# A minibinder on the surface of a Helicobacter integrase

The surface our binder covers on this Helicobacter site-specific integrase is mostly helical, with greasy patches set among lysines and arginines and a short stretch of strand to one side. The 68-residue minibinder lays an N-terminal loop and two helices across it.

Target: MRFYNRKGKLYLETYEGTKRVRKSLGVDDTPDNRALMYVKLGGQVDGGKIERERRAKFQQIKNAHSTSTLMSPIKVSSVVDKFLEMTLSLKPTTQRTMRAHMRRVLELLGNPTYIESINKESVLNFYIALAGRGFSRTHTRSLISCLKNFLDFSMTMDYIQANPFFKRRIQTPKPMGKQPLSPTEVSQVLELCKGDTIMRIYLTIAFLTGARVGEILALRRGDIDLERGTIRIERTISEYGEILTPKTDSSNRTISIPASLQNALKAYITQNGIQDALFPNPPGRRLNLRKQWHRLLEQCGITKRRLYCTRHTFASMMLSYGGNLLHTSATLGHNNAQITLSAYAAYIPNPQASFAPLENISLGAYQ

Starting binder: MDEDFYDDFGENIEFFFEAAEEVYKRLGEEIRRLEAEGAPEEEIEKVRKIRRNLARLREEFKEIEEMQ

Predicted starting complex, target first:
């Protein structure tokens, strides 16, 4: 990845295989904005010009404040003051917010006096305290990012020898493909897993509801109303096997399901004598379907996808083939249709309300 | 914009996941130690709640990674 300037605006250039992909970052191309975006992208951008500019900014701050501190313990308050200098070019409200975030980060670290007392254990204790506070997801992300950036700054200033957790990255890991499957590809995958009862019902639910992996694997017989043709989503199972109830109202939802899924569920429930749990999650764990998923894709000649791609595929099919945006957004558990629009706008040619996009998928043996 | 300054999915997500794995394990060990010592159920449940909250944060951040 690399930055470039187009008509005074900052753009990002990336590659998906051999194809060049370009997107606007929505800011003017200035040295401060490049440094900010480099930090925001986690150093995944080409380290040439941008890394030199970020290091030059940190070095400028270092040179303005340097020299006598190497011989005595360095107070955290002094390091914080220097760190917050990078915000002076930002709006006053942003500067106040970042000071507030930094103050909370110090509190969660145990209010250390000297920078040398911040180590791996301090960071682990920060996460314990953070998990105990019950902040919103957005605030939690801000505090984690604030801590990381502060530790990176402190390393750049030579106050700590390494960021306690971070490996420096020179290049981006190769991503899995994110393209949704076509209806034909969905039908091929479902036919190929015909002999795997668990995998087949899992994928049928996933492709026809867009529900999250943990939401599907936490389903119980009582969540399924075959008379009304609905599934109630009100819990998830984590990879650690923890049953979690959603903290947001939009995550709790009742999904209408097409007749093809109703028939598949009826057959599965009857044939397997399902009394309660739909899926056999191991004690202390969640059922792991990733190896089977990747084998199915390979056998179909489909490039590797994360299992979450079933949700992208549902959204794509609904929106590409005339599904209603508000209905699709509600089914996905988005409390604002703008979230769905931001993620899938490219798939909205001519919307129609219904499950008609899903009716093109062949389920075969469930009939 | 304020959220955009910190919005760094690559390294921020990796930073969190690595620490979360170790914290989740340590909290499990602490729960087992408290149970073996016969500690009050209230104390044990406080640690269990923190451990569940950590698992929830991990699932939420995993979804952010999946949306990239």

Every structure and outcome here is a model's prediction, not a lab measurement. Each round edits the parent, the best binder so far.

## Along the helical face

Round 1. Problem: Are phenylalanine 5 to tyrosine and asparagine 53 to aspartate gain-of-affinity edits?

Solution: No, predicted affinity falls sharply, and no reliable pose emerges. In the parent, Phe5 rests on target Met86 and Met98, and Asn53 hydrogen-bonds to the backbone of target Ala131. A hydroxyl may suit the methionines poorly, or aspartate may fail because it cannot donate a hydrogen bond.

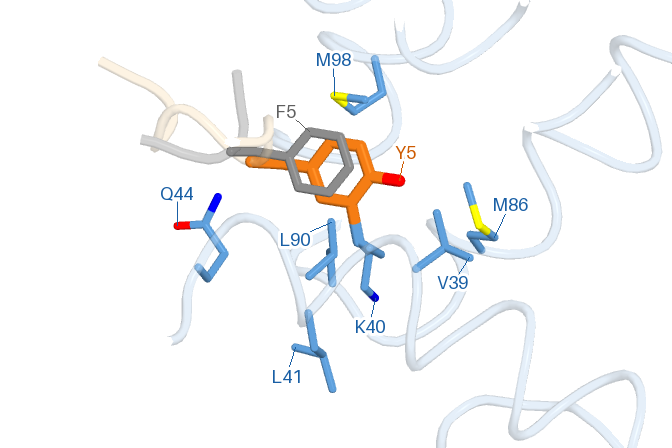
Phenylalanine 5 to tyrosine near target Met86 and Met98, with the old side chain gray, the new one orange and the target blue. Here and below, any dashes link polar atoms that lie close in one sampled model; the text counts only contacts that most of the models share.

Round 2. Problem: Suppose we swap aspartate 4 to asparagine, aspartate 8 to arginine, phenylalanine 16 to aspartate and glutamate 66 to aspartate. Is that an upgrade?

Solution: Yes, a predicted upgrade, and this becomes the parent. The pose shifts. Binder position 16 trades target Ile144 for Phe165 and adds a backbone hydrogen bond to Tyr127, while Asp66 keeps the salt bridge to target Arg306. Position 8 loses its bridge to target Lys148, and neither Arg8 nor Asn4 makes steady contact. These contacts don't clearly explain the gain.

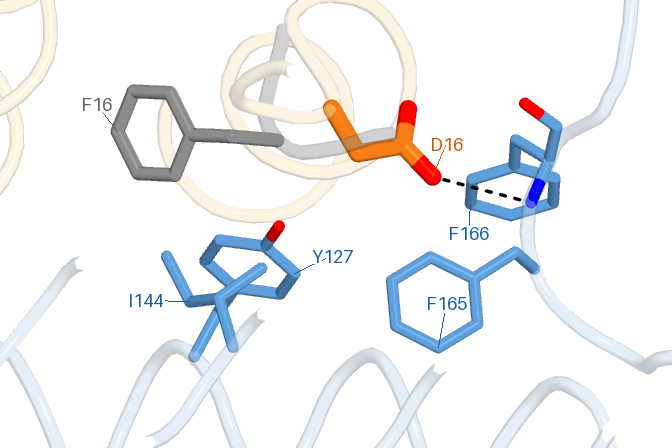
Phenylalanine 16 to aspartate beside target Tyr127, Ile144 and Phe165.

Round 3. Problem: Should I expect phenylalanine 15 to tyrosine and arginine 58 to glutamate to leave binding intact, or change it?

Solution: Change it, much for the worse in the model, which cannot place the binder confidently. The parent's Phe15 lies against target Tyr127 and Ile144. Its Arg58 pairs with target Glu239 and hydrogen-bonds to Tyr240, so reversing that charge plausibly brings repulsion.

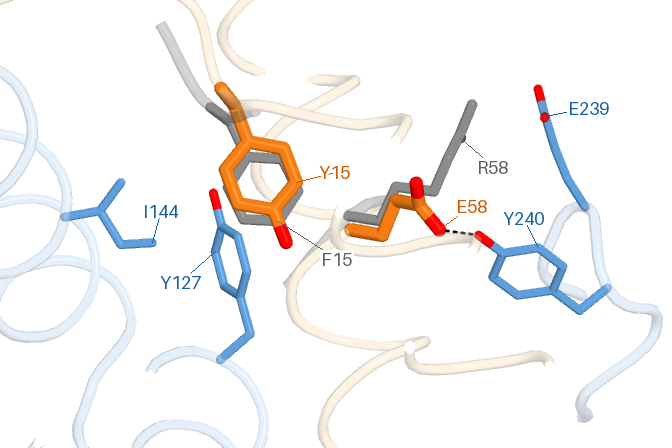
Arginine 58 to glutamate and phenylalanine 15 to tyrosine, with target Glu239, Tyr240, Tyr127 and Ile144.

Round 4. Problem: Do phenylalanine 15 to aspartate and glutamate 60 to aspartate gain affinity?

Solution: Yes, predicted affinity improves, and both carry forward. In a shifted pose, binder position 15 leaves target Tyr127 and Ile144 for Phe165 and Phe166, hydrogen-bonding to the Lys167 backbone and pairing with Arg169. Position 60 goes from touching target Arg137 to forming a salt bridge with it. Both acids seem well matched to these basic neighbors.

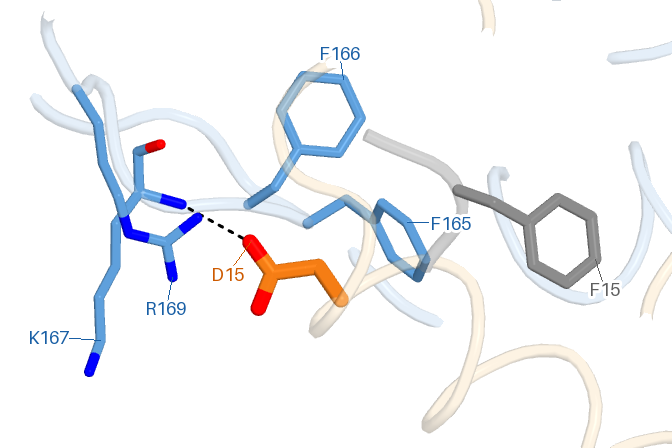
Phenylalanine 15 to aspartate by target Phe165, Lys167 and Arg169, with the old binder laid onto the new pose.

## Charged patches and their neighbors

Round 5. Problem: Would arginine 8 to leucine with tyrosine 24 to tryptophan be an upgrade?

Solution: No, a steep predicted downgrade. In the current parent, Arg8 has settled in, pairing with target Asp152 and hydrogen-bonding to Asn149. Leucine can do neither and only grazes target Ile50. Trp24 still sits on target Tyr240 and Glu242 but loses tyrosine's hydrogen bond to the glutamate.

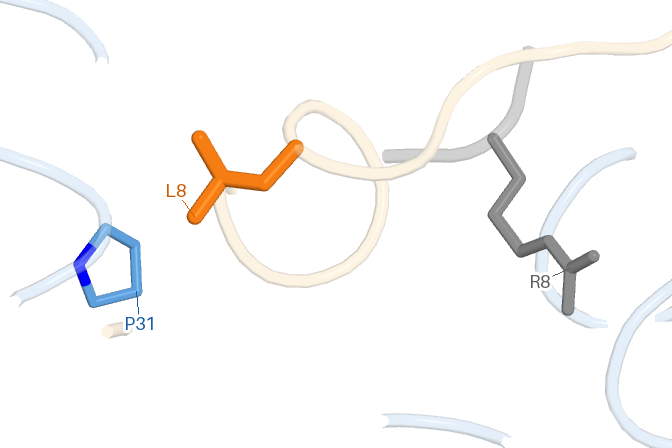
Arginine 8 to leucine with target Pro31, the old binder laid onto the new pose.

Round 6. Problem: Do glycine 10 to alanine and aspartate 15 to lysine leave binding intact?

Solution: No, predicted binding is far worse, with no dependable pose. Lysine puts a positive charge where binder Asp15 pairs with target Arg169. Binder Gly10 has no steady contact, though alanine could restrict the loop's shape.

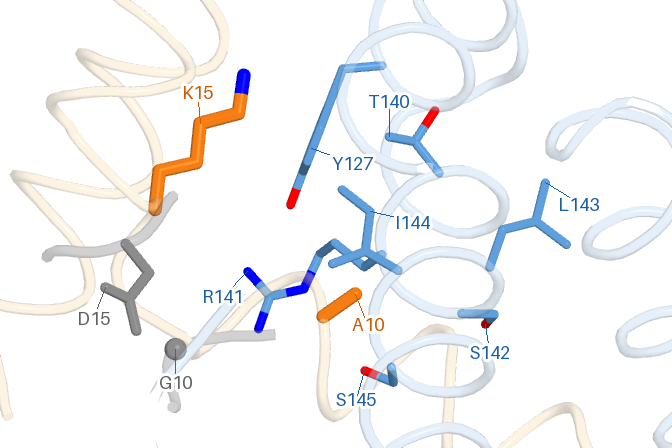
Aspartate 15 to lysine and glycine 10 to alanine, laid onto the parent's pose, with target Tyr127, Arg141 and Ile144.

Round 7. Problem: Are tyrosine 6 to glutamine and asparagine 53 to leucine gain-of-affinity edits?

Solution: No, modelled affinity drops heavily and the placement becomes uncertain. Glutamine is probably a poor substitute for the binder ring lying on target Met86, Leu90 and Met98. Leucine's side chain cannot make Asn53's hydrogen bond to target Ala131.

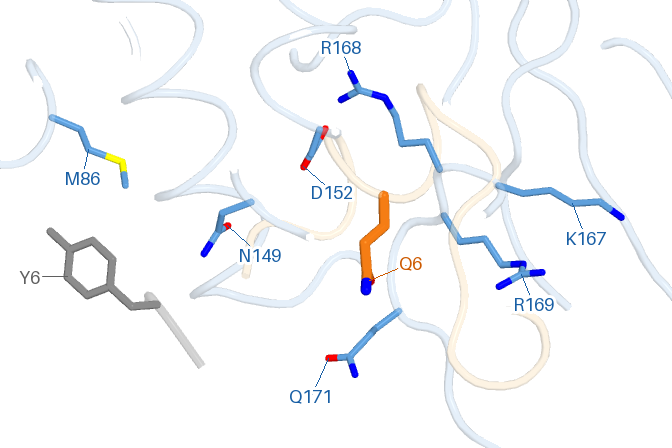
Tyrosine 6 to glutamine, laid onto the parent's pose, with target Met86 and Asn149.

Round 8. Problem: Suppose we try aspartate 15 to leucine and arginine 56 to glutamate. Is that an upgrade?

Solution: No, a large predicted downgrade, without a trustworthy pose. Leucine gives up the binder's salt bridge to target Arg169. Glutamate might seem to suit nearby target Lys247, but it removes the arginine that hydrogen-bonds to the target's Thr245 backbone.

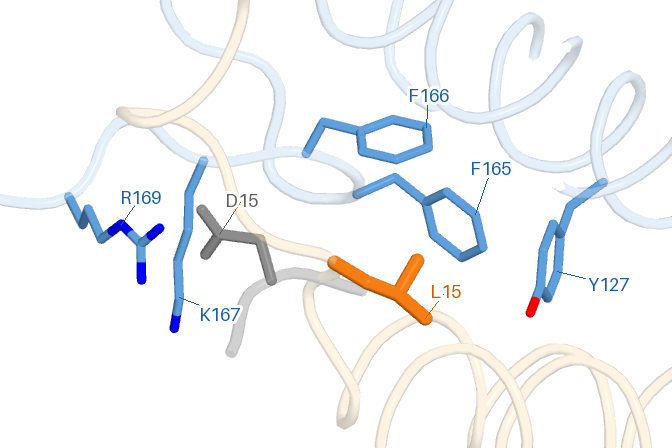
Aspartate 15 to leucine among target Phe165, Phe166 and Arg169.

## The two ends of the binder

Round 9. Problem: Should I expect aspartate 60 to glutamate and glutamine 68 to leucine to change binding?

Solution: Yes, much for the worse by prediction, with no convincing pose. The longer acid may disturb binder Asp60's bridge to target Arg137, though earlier parents tolerate glutamate here. Binder Gln68 reaches target Lys178 only through its backbone, so the size of the loss is hard to explain.

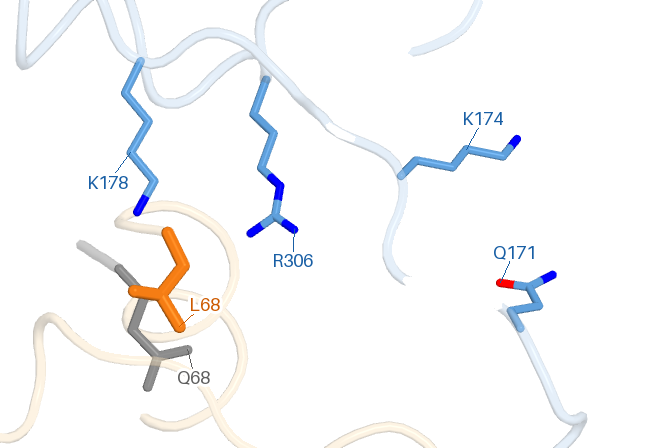
Glutamine 68 to leucine near target Lys174, Lys178 and Arg306.

Round 10. Problem: Do phenylalanine 9 to threonine and aspartate 16 to tryptophan gain affinity?

Solution: No, computed affinity is greatly reduced, and the pose moves. Binder Phe9 covers target Arg141 and Ile144, whereas the small threonine just brushes Arg141. Trp16 packs against target Tyr127 and Ile144 but forfeits the parent's hydrogen bond to Tyr127 and salt bridge to Lys148.

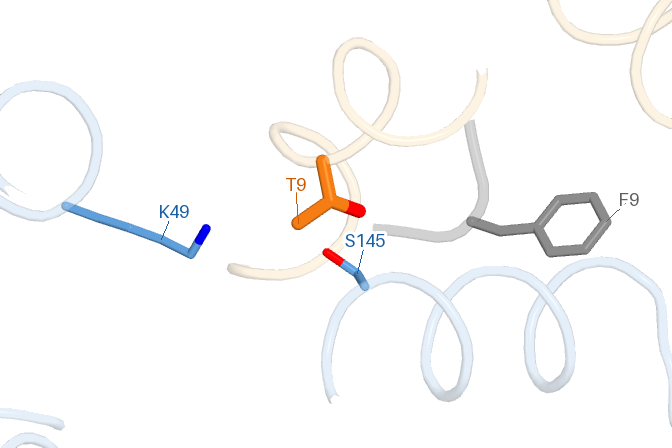
Phenylalanine 9 to threonine with target Lys49 and Ser145, the old binder laid onto the new pose.

Round 11. Problem: Would methionine 1 to phenylalanine, asparagine 4 to histidine, glutamate 59 to glutamine and aspartate 60 to glutamate be an upgrade?

Solution: No, a severe predicted downgrade that leaves the pose unresolved. The parent's Met1 skims target Lys57 and Met86, and its Asn4 touches Ile50. Neutralizing binder Glu59 removes a salt bridge to target Arg286, and lengthening Asp60 may again matter. No single edit can be blamed.

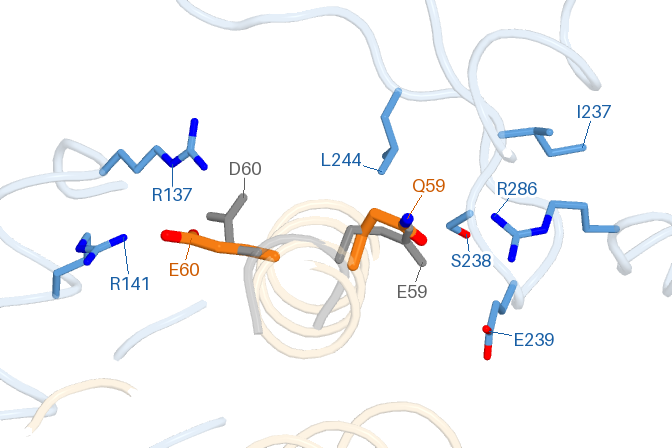
Glutamate 59 to glutamine and aspartate 60 to glutamate, laid onto the parent's pose, with target Arg286 and Arg137.

Round 12. Problem: Do tyrosine 6 to phenylalanine and alanine 20 to methionine leave binding intact, or change it?

Solution: They change predicted binding for the better, giving a new parent. Binder Phe6 keeps the same contacts with target Met86, Leu90 and Met98, so the hydroxyl appears dispensable. Met20 reaches target Tyr127, where alanine makes no steady contact. Either edit could improve the nonpolar fit.

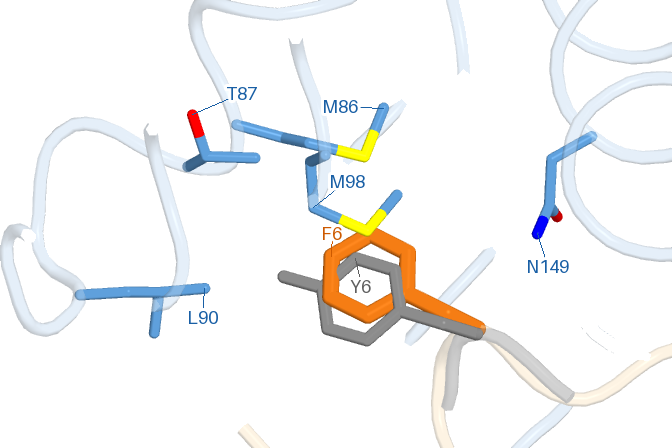
Tyrosine 6 to phenylalanine against target Met86, Leu90 and Met98.

## Around the N-terminal loop

Round 13. Problem: Are arginine 8 to aspartate, asparagine 12 to glutamine, glutamate 63 to aspartate and methionine 67 to asparagine gain-of-affinity edits?

Solution: No, they reduce predicted affinity. Binder position 8 loses target Asp152 and Asn149, moving to Ile50 and Arg54, and Asn67 lacks methionine's packing on target His312. Gln12 trades target Phe166 for Lys148 and Arg169, while Asp63 keeps target Arg212 and adds a bridge to Arg137. The losses apparently outweigh the additions.

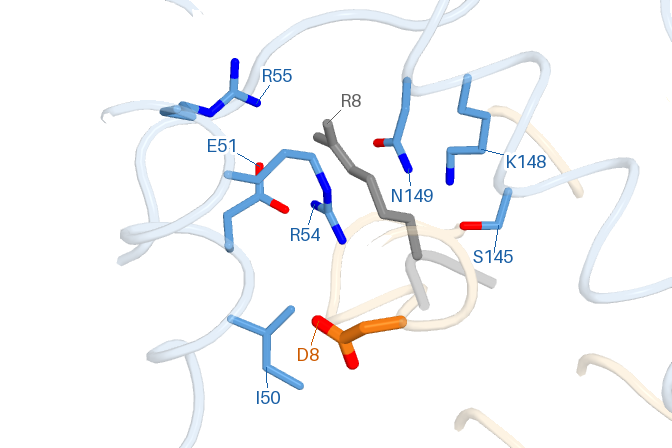
Arginine 8 to aspartate near target Ile50, Arg54 and Asn149.

Round 14. Problem: Suppose we swap aspartate 2 to serine and tyrosine 24 to leucine. Is that an upgrade?

Solution: No, a predicted downgrade. Binder Ser2 adds a hydrogen bond to target Glu53 but loses Ile50. Leu24 keeps target Tyr240 and loses Glu242, hydrogen bond included. Binder Arg58 and Glu59 also lose bonds there, suggesting a looser hold on the strand region.

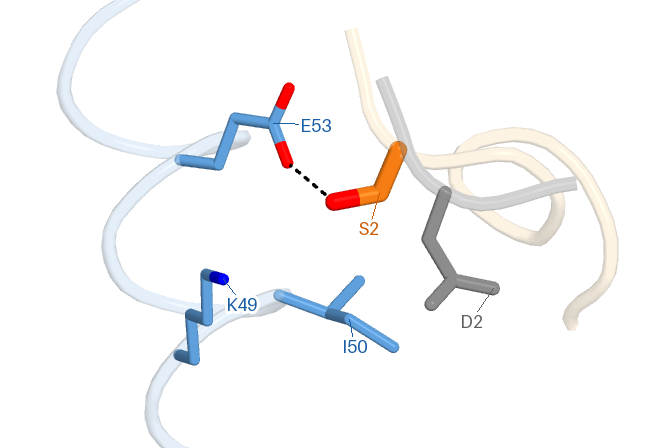
Aspartate 2 to serine beside target Ile50 and Glu53.

Round 15. Problem: Should I expect asparagine 12 to arginine and glutamate 14 to proline to leave binding intact?

Solution: No, modelled binding is far worse, and the pose shifts. Binder position 12 leaves target Phe166 and hardly reaches Arg52 and Arg168, both like charges. Pro14 meets target Phe165 and Phe166 but gives up glutamate's salt bridge to Arg169.

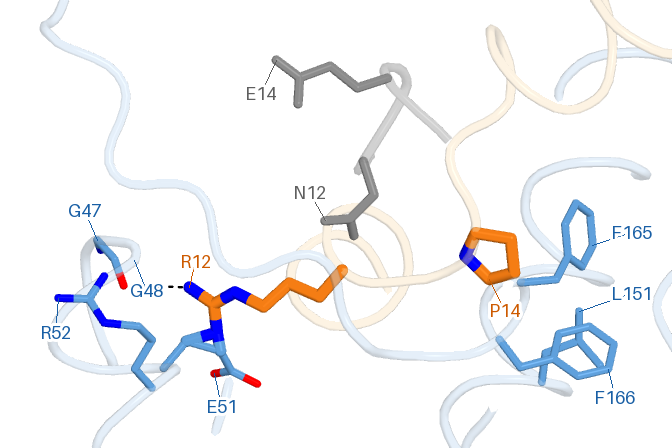
Asparagine 12 to arginine and glutamate 14 to proline, with target Arg52, Phe165 and Phe166, the old binder laid onto the new pose.

## The whole interface

The best design is the one from round 12, which also carries the edits of rounds 2 and 4. Its predicted binding is far better than the start's, and its modelled interface is confident.

Final binder: MDENFFDRFGENIEDDFEAMEEVYKRLGEEIRRLEAEGAPEEEIEKVRKIRRNLARLREDFKEIEDMQ

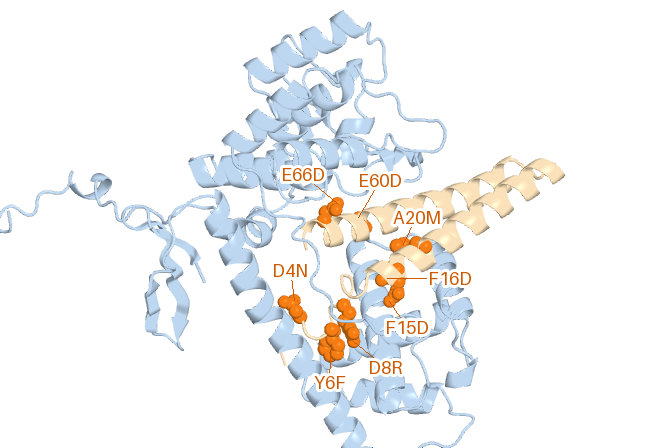
The final complex, with the target pale blue, the binder pale orange and side chains that differ from the start as orange spheres.

What does this target want? Edits always come in groups, so each preference is an inference. The predictions favor nonpolar rings at binder positions 5, 6 and 9, covering the target's Met86 patch and Ile144, and a long nonpolar side chain at 20 against target Tyr127.

They favor binder acids at 14 and 15 for target Arg169, 16 for Lys148, 59 for Arg286 and 60 for Arg137. Binder arginines fit at 8 and 58, opposite target Asp152 and Glu239. Binder Tyr24, Asn53 and Arg56 supply hydrogen bonds worth keeping.

The predictions argue against reversing those charges, shrinking the loop's rings, lengthening binder Asp60, or trading a well-paired polar side chain for a greasy one.